Designing a minibinder against the FAD assembly factor SdhE

A surface that mixes hydrocarbon with charge poses a chemical problem: covering its nonpolar groups is favorable, but stripping water from its polar groups has a cost. This site on SdhE, an FAD assembly factor from Listeriaceae, is such a surface, with leucines and aromatic rings among threonines and aspartates, mostly on helices.

Target sequence: MTDLEKMDERQKMMLWHMRDDYVHFRNLNDLTPSLYLLFDQLTDPQECLFSKYEKFTGKEKIQIIRAFTNWALEQEEME

Starting binder, a helical protein of 84 residues: SPSSEIVDSFLKKVENGEVTERDVIVVLKVVLEENEDKMSPEAKKLLEELAKLMMAILGSEEEKKKKLIVEYANKMIELMKVLA

The predicted pose of the binder on its target:
Amino acid sequence: MTDLEKMDERQKMMLWHMRDDYVHFRNLNDLTPSLYLLFDQLTDPQECLFSKYEKFTGKEKIQIIRAFTNWALEQEEME
Amino acid sequence: SPSSEIVDSFLKKVENGEVTERDVIVVLKVVLEENEDKMSPEAKKLLEELAKLMMAILGSEEEKKKKLIVEYANKMIELMKVLA
């Protein structure tokens, strides 16, 4: 089972928020800046996305991050 | 330079086992933003490898995370040499 298939509805909502923001960043930037702009939102206490992300356990966070990164890299390979 | 200062600070944290996820993200951000216009093909390749390591670090449990942080630090040193 993939991380996505194991995730609950809360984690999937978080994943969709991350994907949506990443798409906006990726439309304006190359891969690397797009990634650190998204991850900066997840780790900066001043960001809305931070407060949502911090509510998850460490295990839940790992599942979310792996699902996101696998998806993001698949987008790059489909070109 | 801001890049040299933050990389040196980051490397000290790696030696002390004190690296956070934010440290990993911020060091790459500062280096890329300061050197945005100096990106040779070699530097771009190293940046993409760093981005992949950053993703792996954030998605790994603590023991694997520690190993990946060392790889990330070594790759960052390599990038800094290319940008020099």
């Amino acid at each position: 089972m993939t991380d996505l298939e194991k995730m609950d509805e809360r984690q999937k909502m978080m994943l969709w928020h991350m994907r949506d923001d990443y798409v906006h960043f990726r439309n304006l930037n190359d891969l690397t800046p797009s990634l650190y702009l998204l991850f900066d939102q997840l780790t900066d206490p001043q960001e809305c996305l931070f407060s949502k992300y911090e509510k998850f356990t460490g295990k839940e966070k790992i599942q979310i991050i792996r699902a996101f990164t696998n998806w993001a890299l698949e987008q790059e390979e489909m070109e | 330079s801001p890049s040299s200062e933050i990389v040196d600070s980051f490397l000290k944290k790696v030696e002390n086992g004190e690296v956070t996820e934010r440290d990993v993200i911020v060091v790459l951000k500062v280096v890329l933003e300061e050197n945005e216009d100096k990106m040779s093909p070699e530097a771009k390749k190293l940046l993409e490898e760093l981005a992949k390591l950053m993703m792996a670090i954030l998605g790994s449990e603590e023991e694997k995370k520690k190993k990946l942080i060392v790889e990330y630090a070594n790759k960052m040193i390599e990038l800094m040499k290319v940008l020099a």

All structures and binding outcomes here are computed predictions, and none comes from an experiment. Each mutant is made from, and compared with, the parent sequence, meaning the best binder so far. Mutated residues always belong to the binder.

1. Gly59 to Trp. This helix 3 glycine only grazes target Ile62, Ile65 and Arg66. The mutant ranks worse. The model cannot place it confidently, perhaps because an indole ring needs more room than this spot offers.

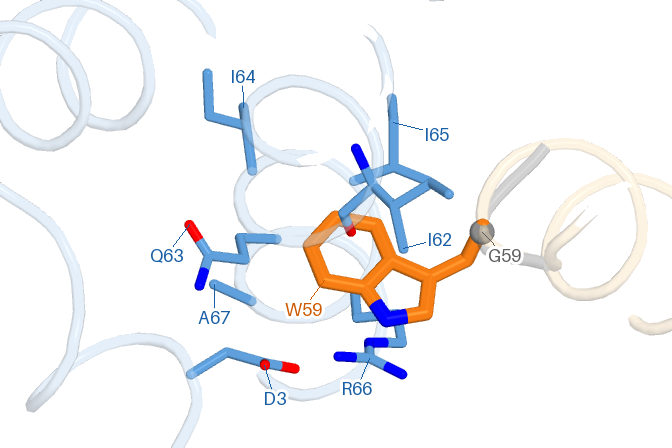
Gly59 to Trp laid onto the parent's pose near target Ile62, Ile65 and Arg66, with the old residue gray, the new orange and the target's blue. Dashes in these pictures mark polar contacts in a single prediction; the description keeps to bonds found in a majority of the models.

2. Lys29 to Met. From helix 2, the lysine lies against target Tyr36 and forms a salt bridge with target Asp40. Computed binding goes down, and no reliable complex emerges. Methionine is similarly long but neutral, suggesting that the charge matters.

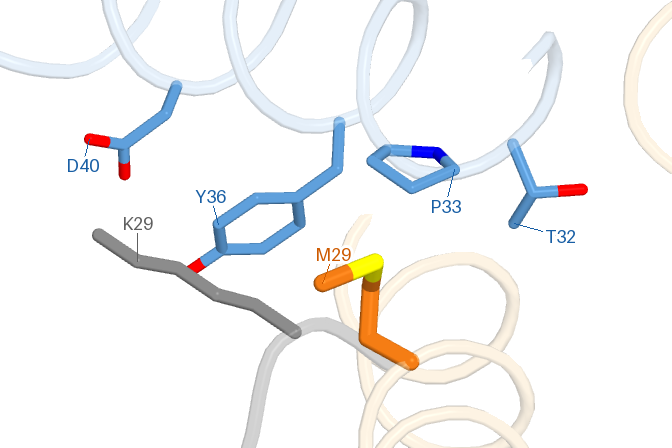
Lys29 to Met, with target Tyr36 and Asp40.

3. Lys29 to Leu and Glu33 to Leu. The lysine engages target Tyr36 and Asp40, while the glutamate just brushes that tyrosine. The pair is expected to hurt. Its binding geometry is uncertain; losing the salt bridge is a plausible cause, though the two effects cannot be separated.

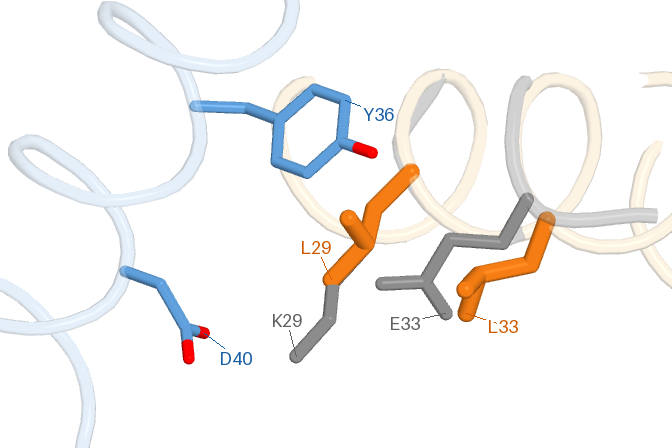
Lys29 to Leu and Glu33 to Leu laid onto the parent's pose, with target Tyr36 and Asp40.

4. Leu47 to Pro. The leucine, in helix 3, scarcely reaches target Thr32. This mutant ranks far better and becomes the parent sequence. Proline is just as marginal a contact. Elsewhere, binder Arg22 gains a hydrogen bond to the backbone of target Asp40, binder Leu58 meets target Ile65, and helix 2 packing shifts. Proline usually strains a helix, and its own contacts do not explain the gain.

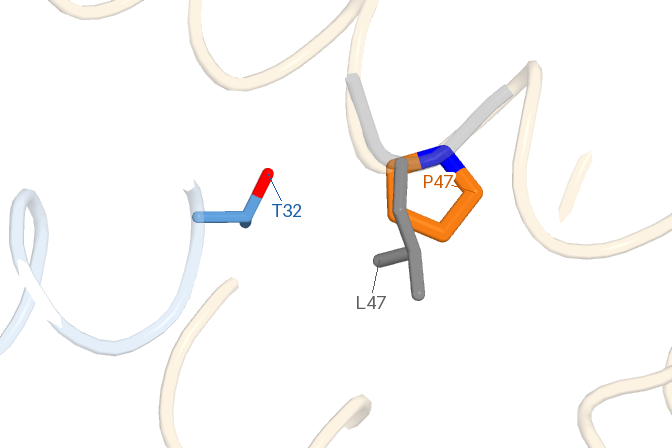
Leu47 to Pro, with target Thr32.

5. Arg22 to Lys. This helix 2 arginine forms a salt bridge with target Asp40, hydrogen-bonds to that residue's backbone and to target Thr43, and rests against target Thr43 and Asp44. By the model, the mutant is far less likely to bind, and it has no dependable placement. The charge is unchanged, so arginine's reach and multiple hydrogen-bond donors probably count.

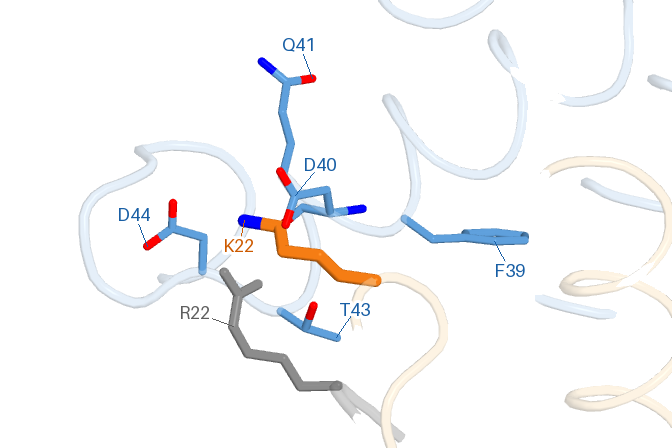
Arg22 to Lys laid onto the parent's pose, with target Asp40, Thr43 and Asp44.

6. Leu32 to Tyr and Pro47 to Thr. The leucine, in helix 2, touches target Tyr36, and the proline skims target Thr32. Computed binding goes up sharply, and both mutations are carried forward. The new tyrosine covers target Thr32, Pro33 and Tyr36, while the new threonine makes two hydrogen bonds with target Thr32, one involving backbone. Binder Glu33 also gains a hydrogen bond to target Tyr36, and binder Lys44 a salt bridge to target Asp30. Broader packing and polar pairing may both contribute.

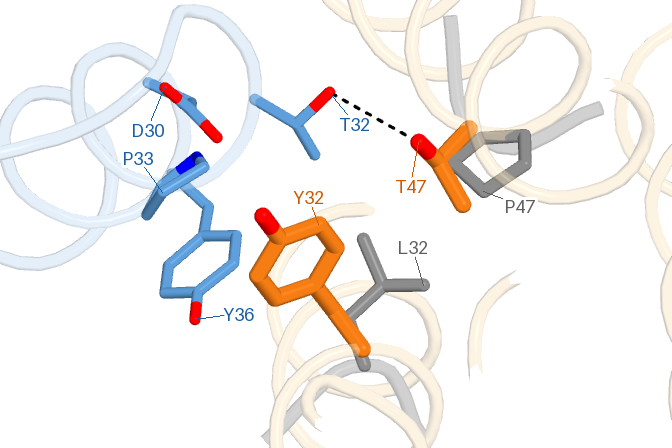
Leu32 to Tyr and Pro47 to Thr, with target Asp30, Thr32, Pro33 and Tyr36.

7. Arg22 to His and Ile25 to Arg. The original arginine engages target Asp40, Thr43 and Asp44; the isoleucine, a turn along, sits against target Tyr36, Phe39, Asp40 and Thr43. The combination ranks worse. Histidine makes no lasting contact, while the new arginine touches target Phe39 and pairs with target Asp40. Relocating the salt bridge apparently does not make up for the other contacts lost.

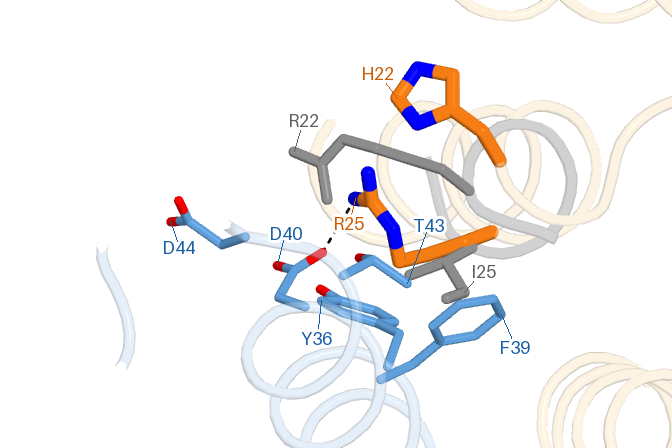
Arg22 to His and Ile25 to Arg, with target Phe39, Asp40 and Thr43.

8. Lys29 to Leu, now alone. The lysine still spans target Tyr36 and Asp40. The mutation is expected to hurt badly, and the model settles on no trustworthy arrangement. As with methionine, hydrocarbon seems a poor substitute for a positive charge beside the aspartate.

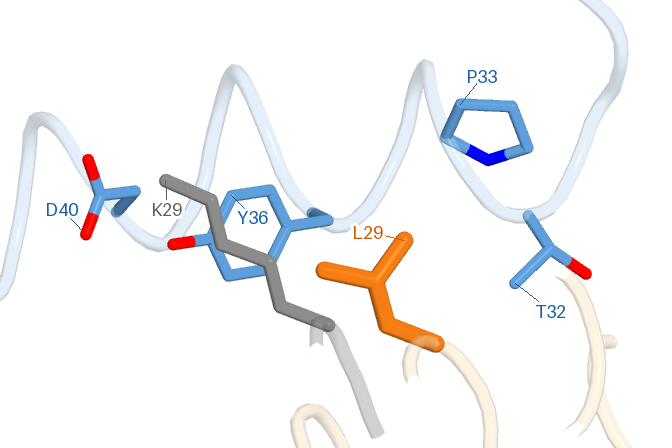
Lys29 to Leu, with target Tyr36 and Asp40.

9. Glu33 to Lys. The glutamate leans on target Tyr36 and hydrogen-bonds to it. Binding becomes less likely, by the model. Lysine keeps the packing but loses the bond, which suggests that the tyrosine hydroxyl prefers an acceptor here.

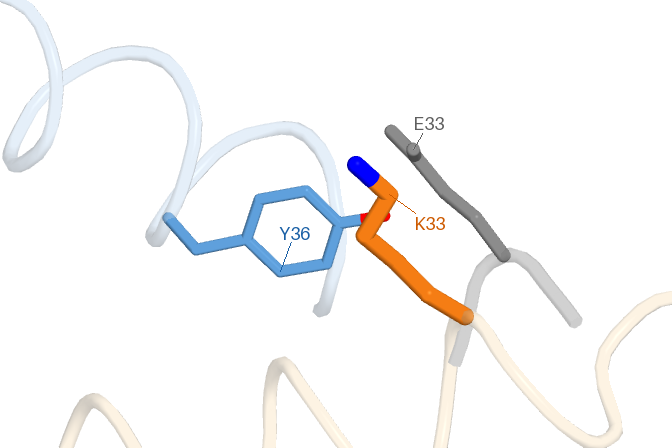
Glu33 to Lys, with target Tyr36.

10. Met55 to Leu. This helix 3 methionine nestles among target Leu35, Phe39, Thr69 and Leu73. Computed binding goes down. Leucine trades target Phe39 for Ala72, and binder Arg22 and Ile25 let go of target Thr43. A shorter, branched side chain may seat the binder differently.

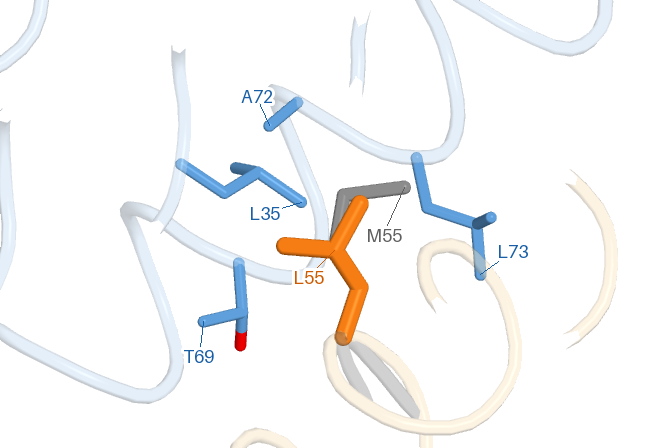
Met55 to Leu, with the parent laid onto the new pose beside target Leu35, Thr69, Ala72 and Leu73.

11. Ile25 to Val. The isoleucine contacts target Tyr36, Phe39, Asp40 and Thr43. This mutation is expected to help, and it joins the parent sequence. Valine touches only target Phe39 and Asp40, and binder Arg22 loses its hydrogen bond to target Thr43. However, binder Glu48, Ala51 and Met55 gain contacts with target Thr32, Leu35 and Phe68, respectively. Removing one carbon from helix 2 may let helix 3 settle closer.

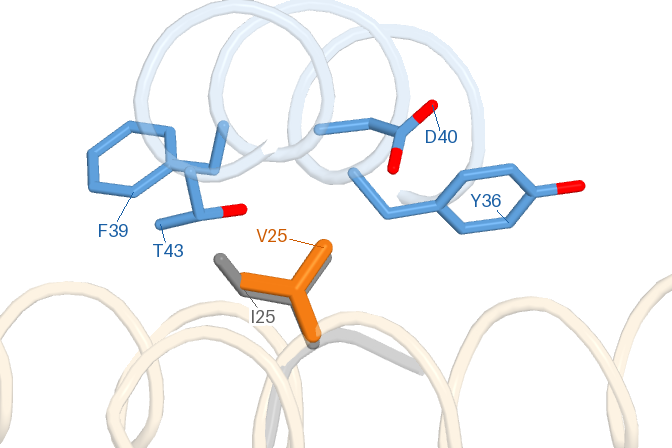
Ile25 to Val, with target Tyr36, Phe39, Asp40 and Thr43.

12. Glu5 to Lys. The glutamate sits in helix 1, without persistent target contact. The ranking is about the same, so the parent sequence stays. Lysine finds no partner either, as expected away from the interface.

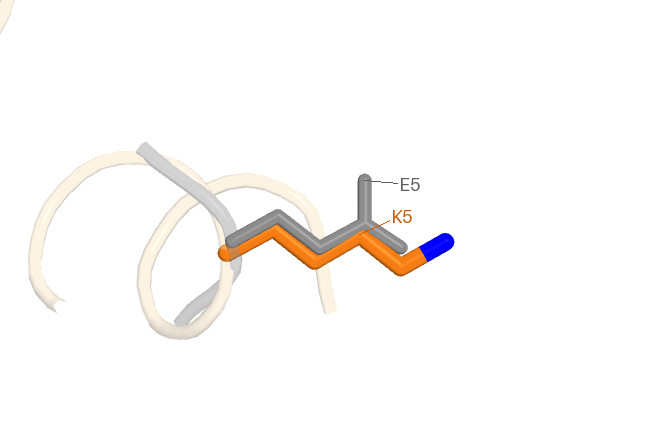
Glu5 to Lys, with no target residue near enough to draw.

13. Glu48 to Lys. The glutamate touches target Leu31 and shares a backbone hydrogen bond with target Thr32. Computed binding holds roughly level, and the mutation is not kept. Lysine makes only glancing contacts, and binder Lys44 loses its salt bridge to target Asp30. The contacts do not explain why these losses are tolerated.

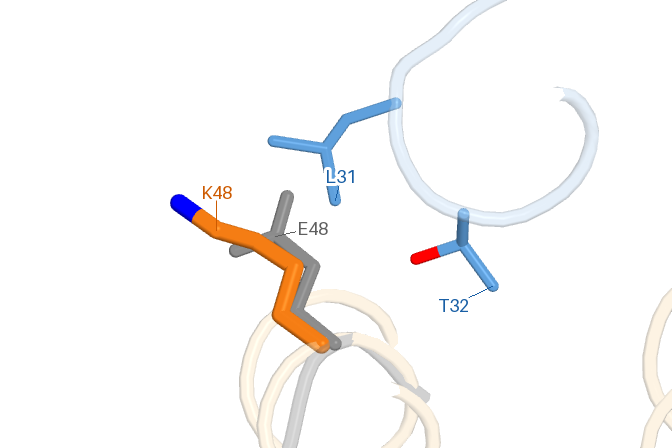
Glu48 to Lys, with target Leu31 and Thr32.

14. Met55 to Asn. The methionine now reaches target Leu35, Phe39, Phe68, Thr69 and Leu73. The result ranks worse. Asparagine retains only target Phe39 and Thr69, hydrogen-bonding to the latter. One polar bond probably cannot repay so much lost hydrophobic packing.

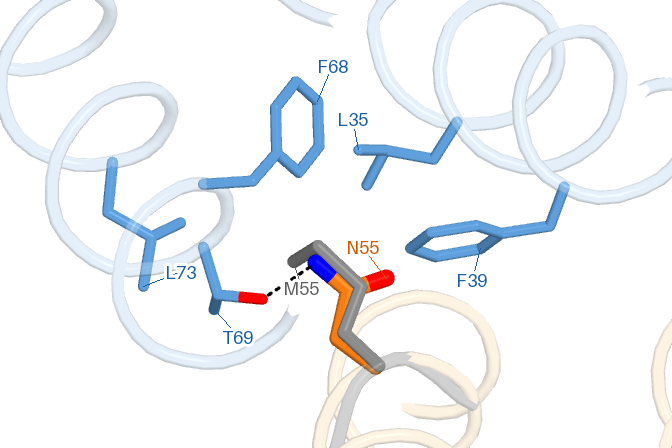
Met55 to Asn, with target Leu35, Phe39, Phe68, Thr69 and Leu73.

15. Ala51 to Thr. The alanine's methyl group fits against target Thr32 and Leu35. The model finds binding about equally likely, and alanine stays. The new threonine hydrogen-bonds to target Thr32, but binder Thr47 loses both its bonds to that residue, so gain and loss may cancel.

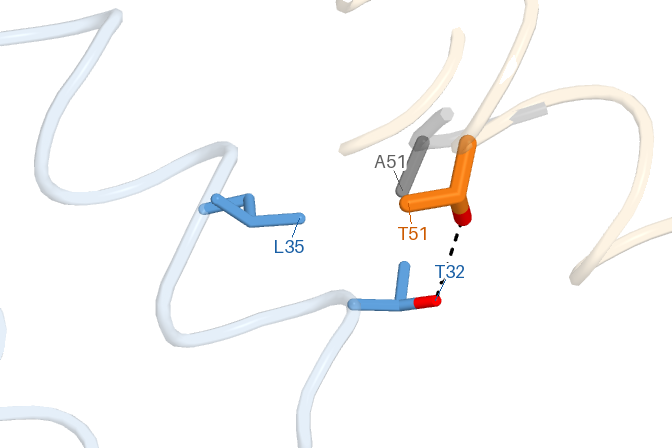
Ala51 to Thr, with target Thr32 and Leu35.

16. Thr47 to Asp. The threonine presses against target Thr32 and hydrogen-bonds to it twice. Computed binding goes down. Aspartate keeps the packing and one bond, but the backbone bonds involving binder positions 47 and 48 disappear, as does the salt bridge from binder Lys44 to target Asp30. A new negative charge may unsettle this polar network.

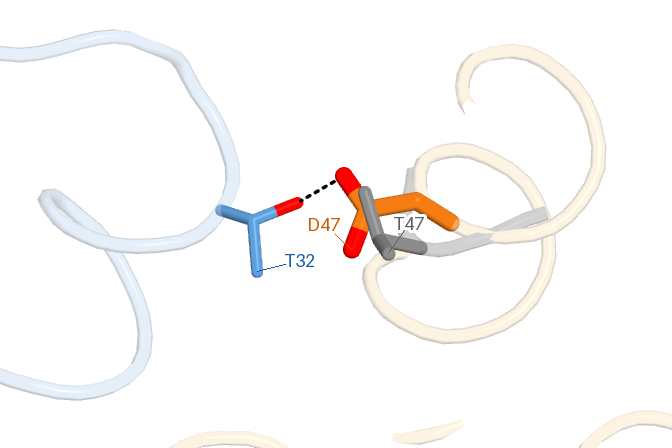
Thr47 to Asp, with target Thr32.

The best design is mutant 11, which differs from the start by Ile25 to Val, Leu32 to Tyr and Leu47 to Thr. It ranks far better than the starting binder, and its interface is predicted with confidence.

Final sequence: SPSSEIVDSFLKKVENGEVTERDVVVVLKVVYEENEDKMSPEAKKLTEELAKLMMAILGSEEEKKKKLIVEYANKMIELMKVLA

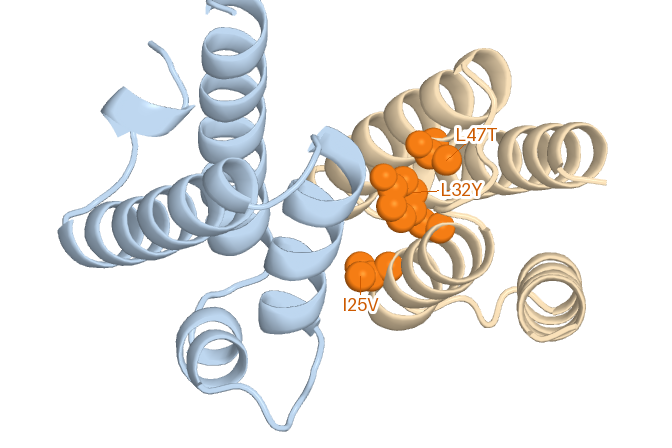
The final complex, with the target pale blue, the binder pale orange and side chains that differ from the start as orange spheres.

The predictions favor a nonpolar center bordered by specific polar partners. Binder Met54, Met55 and Leu58 gather around target Phe39, and at position 55 long, flexible methionine is preferred to leucine or asparagine. On binder helix 2, the model favors arginine at 22 and lysine at 29, both paired with target Asp40, a compact valine at 25, and a hydrogen-bond acceptor at 33 for target Tyr36. Around target Thr32, it favors binder Tyr32 together with the small, neutral hydroxyl side chain of Thr47.

Binder positions 5, 48 and 51 tolerate the substitutions tried. By these predictions, the changes to avoid are replacing the arginine at 22, even with lysine, removing the charge at 29, reversing it at 33, and placing aspartate at 47 or bulky tryptophan at 59.